Q: The target is an RNA-binding protein from an unclassified Deinococcus, or possibly one domain of it: AAAAHGFHDPHHVKPGVGEATRVFLRRRPAHLILRGENHPDTLHLLTLARQSGVPVTTQADLPYLAVATIAGGAE

The starting design is an antibody Fv, numbered sequentially along each chain: VH: EVQLQESGPSLVKPSQTLSLTCSVTGDSVGSNYWSWIRKFPGNKLEYMGYIDDNGYTAYHPSLKSRISITRDTSKNQYYLQLNSVTTEDTATYYCARGALDYWGQGTSVTVSS VL: DIVLTQSPATLSVTPGDSVSLSCRASQSLDFLLHWYQQKSHESPRLLIKYATQLESGIPSRFSGSGSGTDFTLSINSVETEDFGMYFCQQSWDEIKTFGGGTKLEIK

Computed backbone of the complex, before any changes:
């Protein structure tokens, strides 16, 4: 995900259902990217994102079921 | 109600290809993701992989060179193909919906000469 | 790979006993741990999702607890229909892994 989006700092991109879940539990991610919105393994992430106001997009060719991003320091 | 049923041969010879079919009713193969799991003698479960609603597949690393999961949405079926089997592939094979909330009944496959 | 270690391997009990089954993960899973029952001649059946959430249709004598690396499935007052295998399963990774199972058998 980092390379696909041009990120060179892996601390801003957290790929995988488990890593994305951890981001939601410790802080609020900037963005949640899903391969598909109705996959059972990511339904809890959709719930967390909706409750927290985190934007969600889908990307059908994502090589992970889910990716969470964290806002960069320059912001 | 979602139901899954495995079908295929119960005996396969070493070096051949194991081919199994999962028939699904009560849900669409094209709208969810669908898994294959096997249980070895001794009750060890192994998650083999899945196919999702976009046709993306993911496989257990130890099987990646010889496994294929495909689907036919018009028949509402998905399939397991396991190449170059050995006696270590003897197991009960299950299909299951992606959340592993609905499972087929399982089909016993023996790999033997 | 995430390794799930279940203990004990076998648990012999009399109906009416209350029991706890352990699952330990090789890394933190937060709450991404699920429990299954498999009776003789049946397919696995989902009991508990997300460590603590009882699946619809599962009797309330089953409960799950824990988070992180240590998880417990509890059965309050075991019934004869409860004997069989119990497996934990992680959904941290898209390629799932299962524990080795605990066999619950009649004493």
């Amino acid at each position: 995900a980092a390379a696909a989006h041009g990120f060179h700092d892996p601390h801003h991109v957290k790929p995988g259902v488990g890593e994305a879940t951890r981001v939601f539990l410790r802080r609020r991610p900037a963005h949640l990217i899903l391969r598909g919105e109705n996959h059972p393994d990511t339904l809890h992430l959709l719930t967390l994102a909706r409750q927290s106001g985190v934007p969600v997009t889908t990307q059908a060719d994502l090589p992970y079921l889910a990716v969470a991003t964290i806002a960069g320091g320059a912001e | 109600e979602v139901q899954l049923q495995e079908s295929g041969p119960s005996l396969v010879k070493p070096s051949q290809t194991l081919s199994l079919t999962c028939s699904v009713t009560g849900d669409s193969v094209g709208s969810n993701y669908w898994s294959w799991i096997r249980k070895f003698p001794g009750n060890k479960l192994e998650y083999m992989g899945y196919i999702d609603d976009n046709g993306y597949t993911a496989y257990h690393p130890s099987l990646k060179s010889r496994i294929s999961i495909t689907r036919d949405t018009s028949k509402n079926q998905y399939y397991l193909q396991l190449n170059s089997v050995t006696t270590e592939d003897t197991a009960t094979y299950y299909c299951a919906r992606g959340a592993l909330d609905y499972w087929g009944q399982g089909t016993s496959v023996t790999v033997s000469s | 790979d995430i390794v799930l270690t279940q203990s004990p391997a076998t648990l012999s009990v009399t109906p009416g006993d209350s029991v706890s089954l352990s699952c330990r993960a090789s890394q933190s899973l937060d709450f991404l741990l699920h429990w299954y029952q498999q009776k003789s001649h049946e397919s696995p059946r989902l009991l508990i999702k997300y460590a603590t959430q009882l699946e619809s249709g599962i009797p309330s004598r089953f409960s799950g607890s824990g988070s992180g690396t240590d998880f417990t499935l509890s059965i309050n007052s075991v019934e004869t229909e409860d004997f069989g295998m119990y497996f934990c399963q992680q959904s941290w990774d898209e390629i799932k892994t299962f524990g080795g199972g605990t066999k619950l058998e009649i004493k």

How does it sit on the target?

A: All structures and binding effects here are computed, with no experimental measurement behind them. The heavy chain faces target loops around R35, H39, P40, D41 and P63. The light chain lies against helical target residues, including T21, R22, L25 and H44, and forms salt bridges to target R35 and D41. Each step modifies the parent sequence, meaning the best design so far.

Q: Is predicted binding worse or better with Y to S at heavy-chain position 56?

A: Worse. This CDR-H2 tyrosine rests against target R35 and P63 and hydrogen-bonds to the P63 backbone. The small serine makes no lasting contact, and heavy-chain Y33 and D53 also lose their hydrogen bonds to the target. Tyrosine stays.

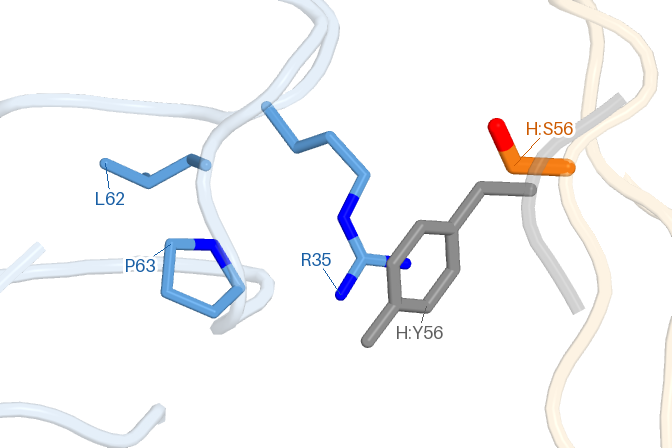
Heavy-chain Y (gray) to S (orange) at position 56, with target R35, L62 and P63 in blue. In every panel, a dashed line is a polar contact in that particular model; the text follows the consensus of the predictions, so the two can differ.

Q: Is binding lost with Y to I at that same position?

A: No, it is predicted to be roughly preserved. Isoleucine gives up target P63 but still leans on R35, suggesting that the backbone hydrogen bond is dispensable. With no clear gain, the parent sequence is kept.

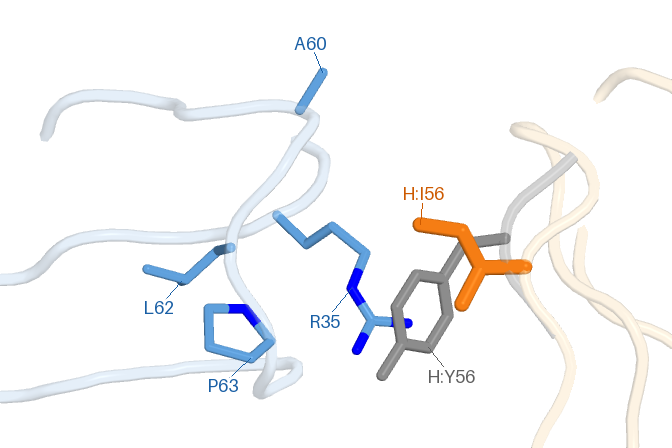
Heavy-chain Y to I at position 56, with target R35, A60, L62 and P63.

Q: Does Y to D at heavy-chain position 33 tighten or loosen the modelled complex?

A: It loosens it greatly and is dropped. The CDR-H1 tyrosine covers target H39, P40 and D41, hydrogen-bonding to D41. The variant has no reliable placement, plausibly because aspartate removes the ring and brings negative charge near target D41.

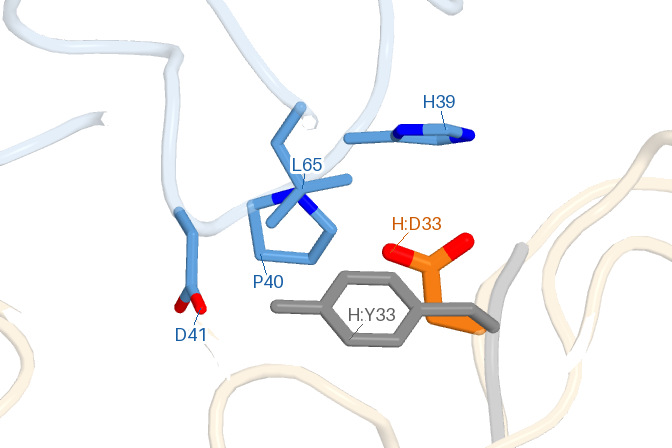
Heavy-chain Y to D at position 33, overlaid on the earlier pose, with target H39, P40 and D41.

Q: How does Y to I at light-chain position 50 affect the bound state?

A: The computed bound state is destabilised, so tyrosine remains. Its ring in CDR-L2 lies against target H44, while isoleucine finds no steady partner, probably for lack of reach.

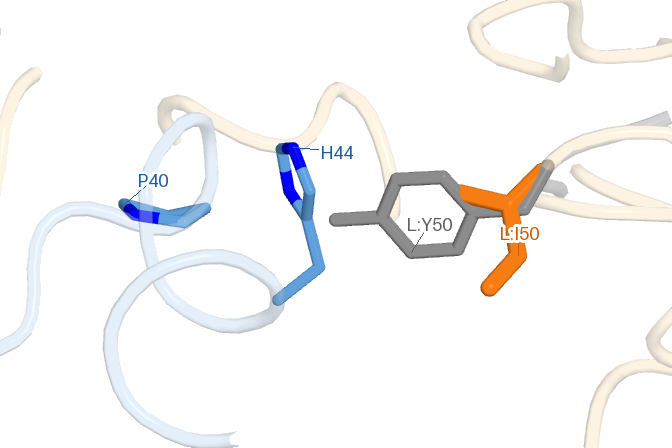
Light-chain Y to I at position 50, with target P40 and H44.

Q: Judge E to V at light-chain position 94: does binding drop?

A: Yes, predicted binding drops sharply. This CDR-L3 glutamate forms a salt bridge with target R35 and touches L65. Valine cannot pair with arginine's charge, which may be why no dependable pose emerges. Glutamate is kept.

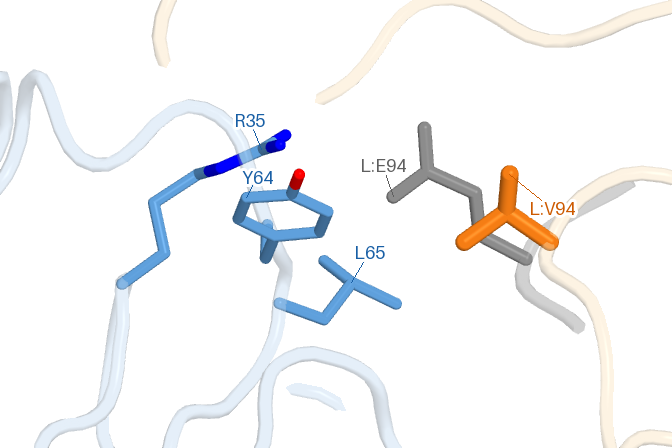
Light-chain E to V at position 94, with target R35, Y64 and L65.

Q: Should I expect F to I at light-chain position 31 to leave binding intact, or change it?

A: Expect a change for the worse. The CDR-L1 phenylalanine spans target T21, L25 and H44, whereas isoleucine reaches only L25. A new contact between light-chain D30 and target R22 apparently cannot compensate, and the parent sequence stands.

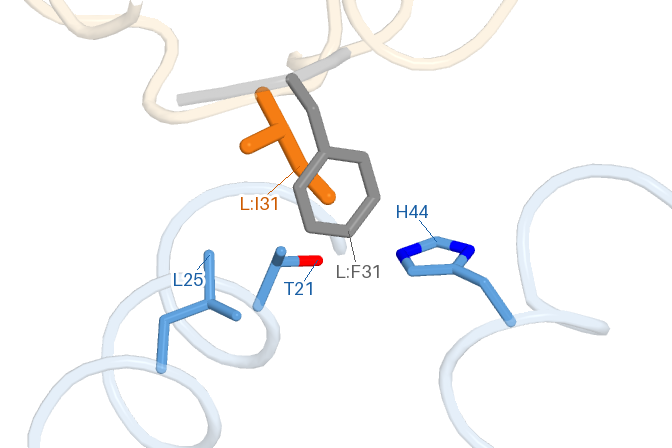
Light-chain F to I at position 31, with target T21, L25 and H44.

Q: Is predicted binding worse or better with Y to K at heavy-chain position 50?

A: Better, and this becomes the parent sequence. The CDR-H2 tyrosine hydrogen-bonds to target R35; lysine bonds to target H39 instead, and heavy-chain N54 gains a hydrogen bond to the target A60 backbone. Yet lysine puts positive charge beside R35, heavy-chain Y33 loses its bond to target D41, and heavy-chain D52 and D53 lose target H39. These mixed changes do not clearly explain the gain.

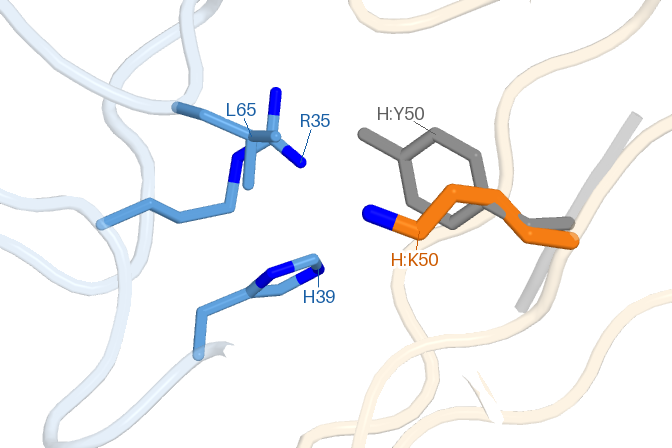
Heavy-chain Y to K at position 50, with target R35, H39 and L65.

Q: Is binding lost with F to D at light-chain position 31?

A: Yes, predicted binding declines steeply, and the pose becomes uncertain. A short, charged side chain seems poorly suited to replace the ring across target T21, L25 and H44. Phenylalanine stays.

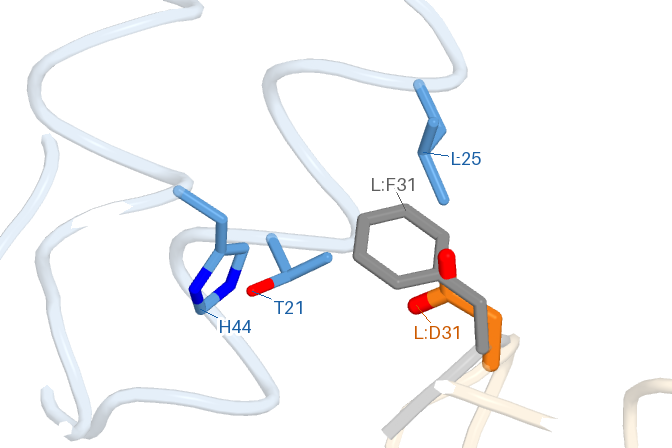
Light-chain F to D at position 31, with target T21, L25 and H44.

Q: Does L to I at light-chain position 32 tighten or loosen the modelled complex?

A: It loosens it greatly, so leucine remains. This CDR-L1 residue touches target T21 and H44; isoleucine keeps only T21, although light-chain Y50 gains a hydrogen bond to H44. Since leucine and isoleucine are equal in size, branching nearer the backbone may spoil the fit.

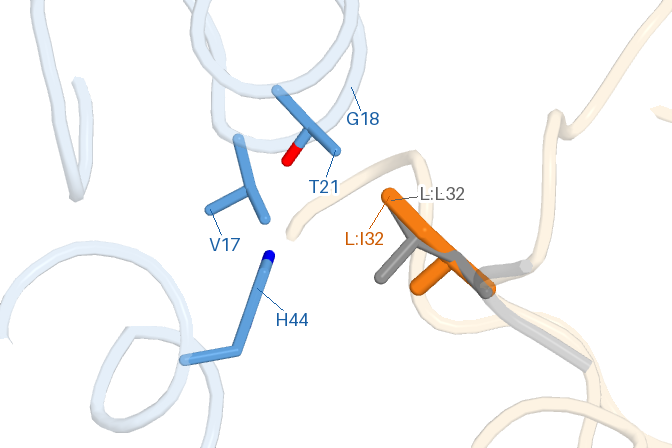
Light-chain L to I at position 32, with target V17, T21 and H44.

Q: How would you characterise the impact of Y to F at heavy-chain position 56?

A: The predicted bound state is essentially unaltered. In this parent sequence tyrosine rests on target R35, while phenylalanine only grazes A60, and heavy-chain N54 loses its bond to that residue. Removing the hydroxyl appears tolerable, but the substitution is not carried forward.

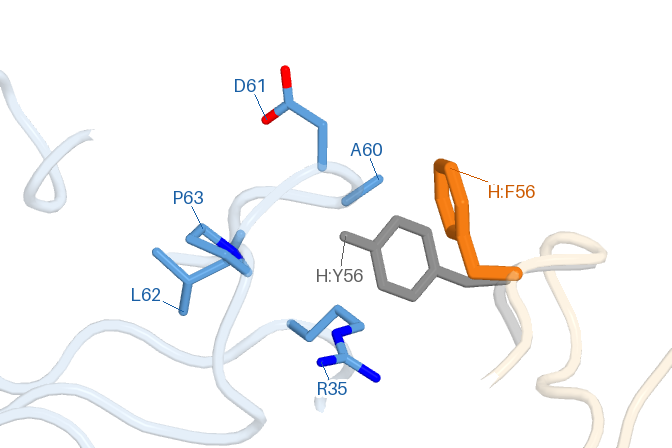
Heavy-chain Y to F at position 56, with target R35, A60 and P63.

Q: Judge D to Q at heavy-chain position 52: does binding drop?

A: Yes, it drops heavily in the prediction. The CDR-H2 aspartate's salt bridge to target R35 becomes a hydrogen bond from neutral glutamine. The negative charge probably matters, especially with heavy-chain K50 also near that arginine. Aspartate is retained.

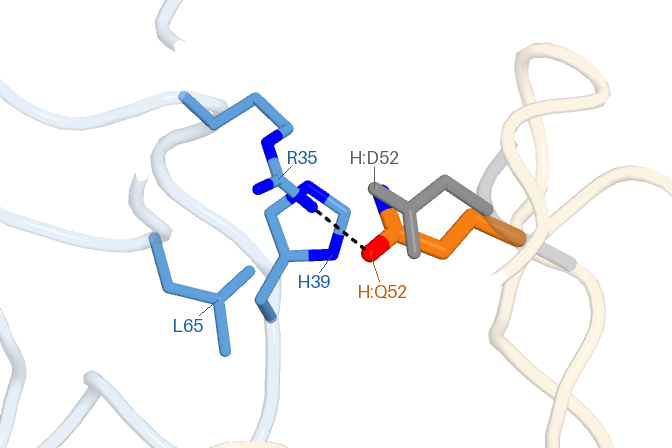
Heavy-chain D to Q at position 52, with target R35, H39 and L65.

Q: Should I expect Y to L at heavy-chain position 56 to leave binding intact, or change it?

A: Expect it to worsen, so tyrosine stays. Leucine merely brushes target R35 and A60, where tyrosine sits against R35. Phenylalanine also gives up that packing without a clear penalty, so contacts alone do not explain the difference.

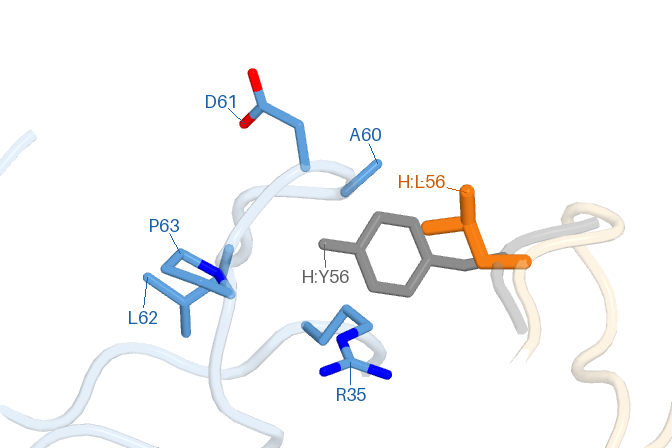
Heavy-chain Y to L at position 56, with target R35, A60 and P63.

Q: Is predicted binding worse or better with F to V at light-chain position 31?

A: Much worse, and the substitution is discarded. Valine holds none of the ring's contacts with target T21, L25 and H44. Together with isoleucine, it suggests that hydrophobicity is insufficient here without size and reach.

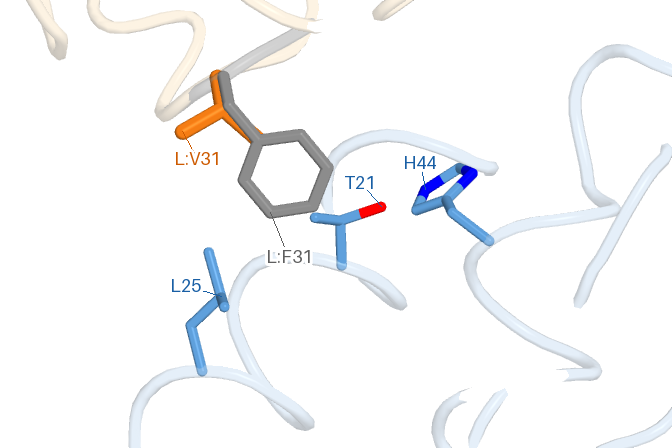
Light-chain F to V at position 31, with target T21, L25 and H44.

Q: Is binding lost with D to E at light-chain position 30?

A: No, predicted binding improves, and this step gives a new parent sequence. The CDR-L1 aspartate touches target L25. Glutamate keeps that contact and adds a salt bridge to target R22, probably because its extra methylene brings the charge within reach.

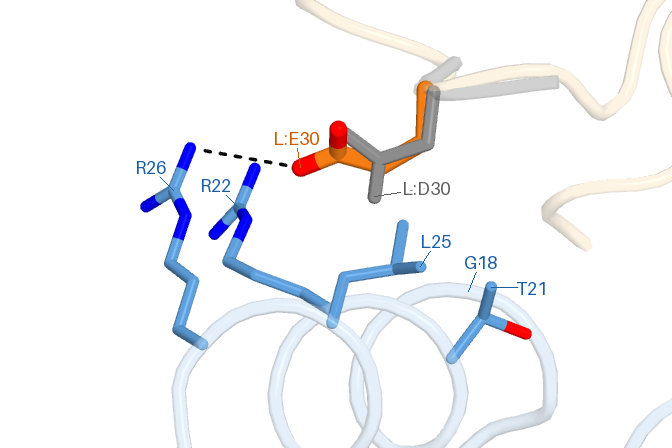
Light-chain D to E at position 30, with target R22, L25 and R26.

Q: Does S to G at light-chain position 91 tighten or loosen the modelled complex?

A: Neither; it is about unchanged, and serine stays. Both residues only skim target V17 from CDR-L3, so the serine side chain seems to contribute little.

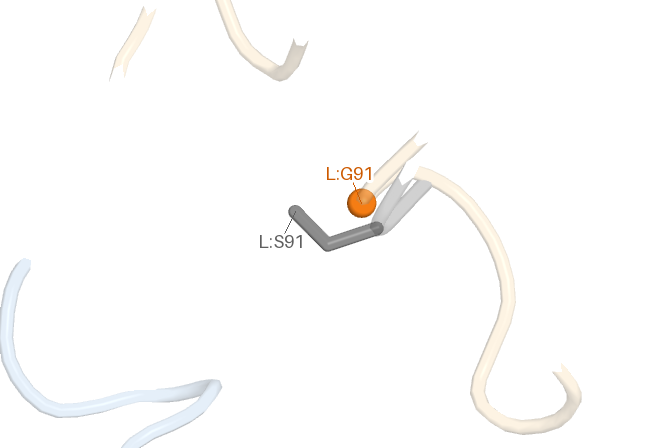
Light-chain S to G at position 91, with no target residue close enough to be drawn.

Q: In the current parent sequence, how does Y to F at heavy-chain position 56 affect the bound state?

A: The computed bound state is again about the same, and tyrosine is kept. Packing against target R35 gives way to a faint touch on A60, and heavy-chain N54 loses its hydrogen bond there. Light-chain E30 meanwhile gains packing against target R22.

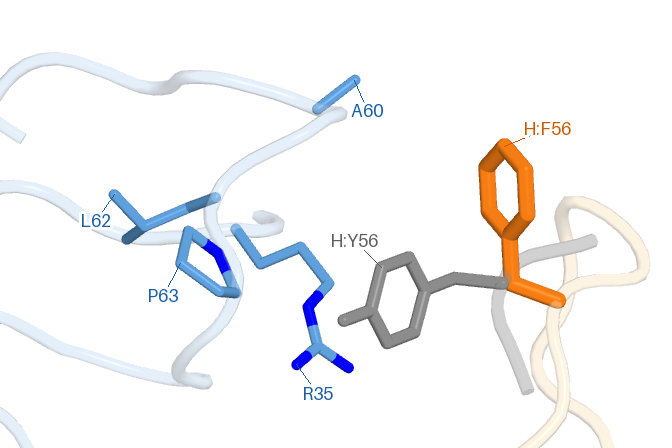
Heavy-chain Y to F at position 56, with target R35, A60, L62 and P63.

Q: Which design comes out best overall?

A: It combines Y to K at heavy-chain position 50 with D to E at light-chain position 30: VH: EVQLQESGPSLVKPSQTLSLTCSVTGDSVGSNYWSWIRKFPGNKLEYMGKIDDNGYTAYHPSLKSRISITRDTSKNQYYLQLNSVTTEDTATYYCARGALDYWGQGTSVTVSS VL: DIVLTQSPATLSVTPGDSVSLSCRASQSLEFLLHWYQQKSHESPRLLIKYATQLESGIPSRFSGSGSGTDFTLSINSVETEDFGMYFCQQSWDEIKTFGGGTKLEIK

It is predicted to bind far better than the start, with moderate confidence in the interface. Heavy-chain K50 remains near target R35, though its hydrogen bond to H39 no longer appears.

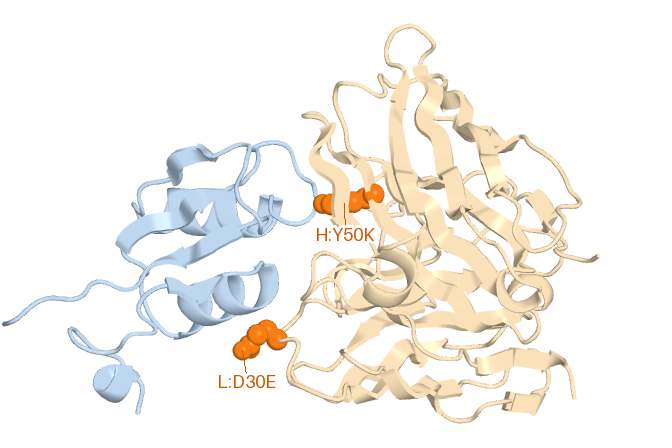
The whole final complex, with the target pale blue, the binder pale orange and side chains that differ from the start as orange spheres.

Q: What does this target want from a binder?

A: The predictions favor acidic partners for its arginines: heavy-chain D52 and light-chain E94 for target R35, and the longer light-chain E30 for target R22. They favor aromatic rings at heavy-chain 33 over target H39 and P40, at light-chain 31 across target T21, L25 and H44, and at light-chain 50 against H44, with leucine at light-chain 32. Lysine is preferred to tyrosine at heavy-chain 50, for unclear reasons. Light-chain W92 and K96 also contact the target but are untested.

They argue against neutralising the partners of target R35, shrinking or charging those rings, or placing isoleucine at light-chain 32. Heavy-chain 56 is more forgiving, accepting phenylalanine or isoleucine in the backgrounds tried, though serine and leucine are best avoided there.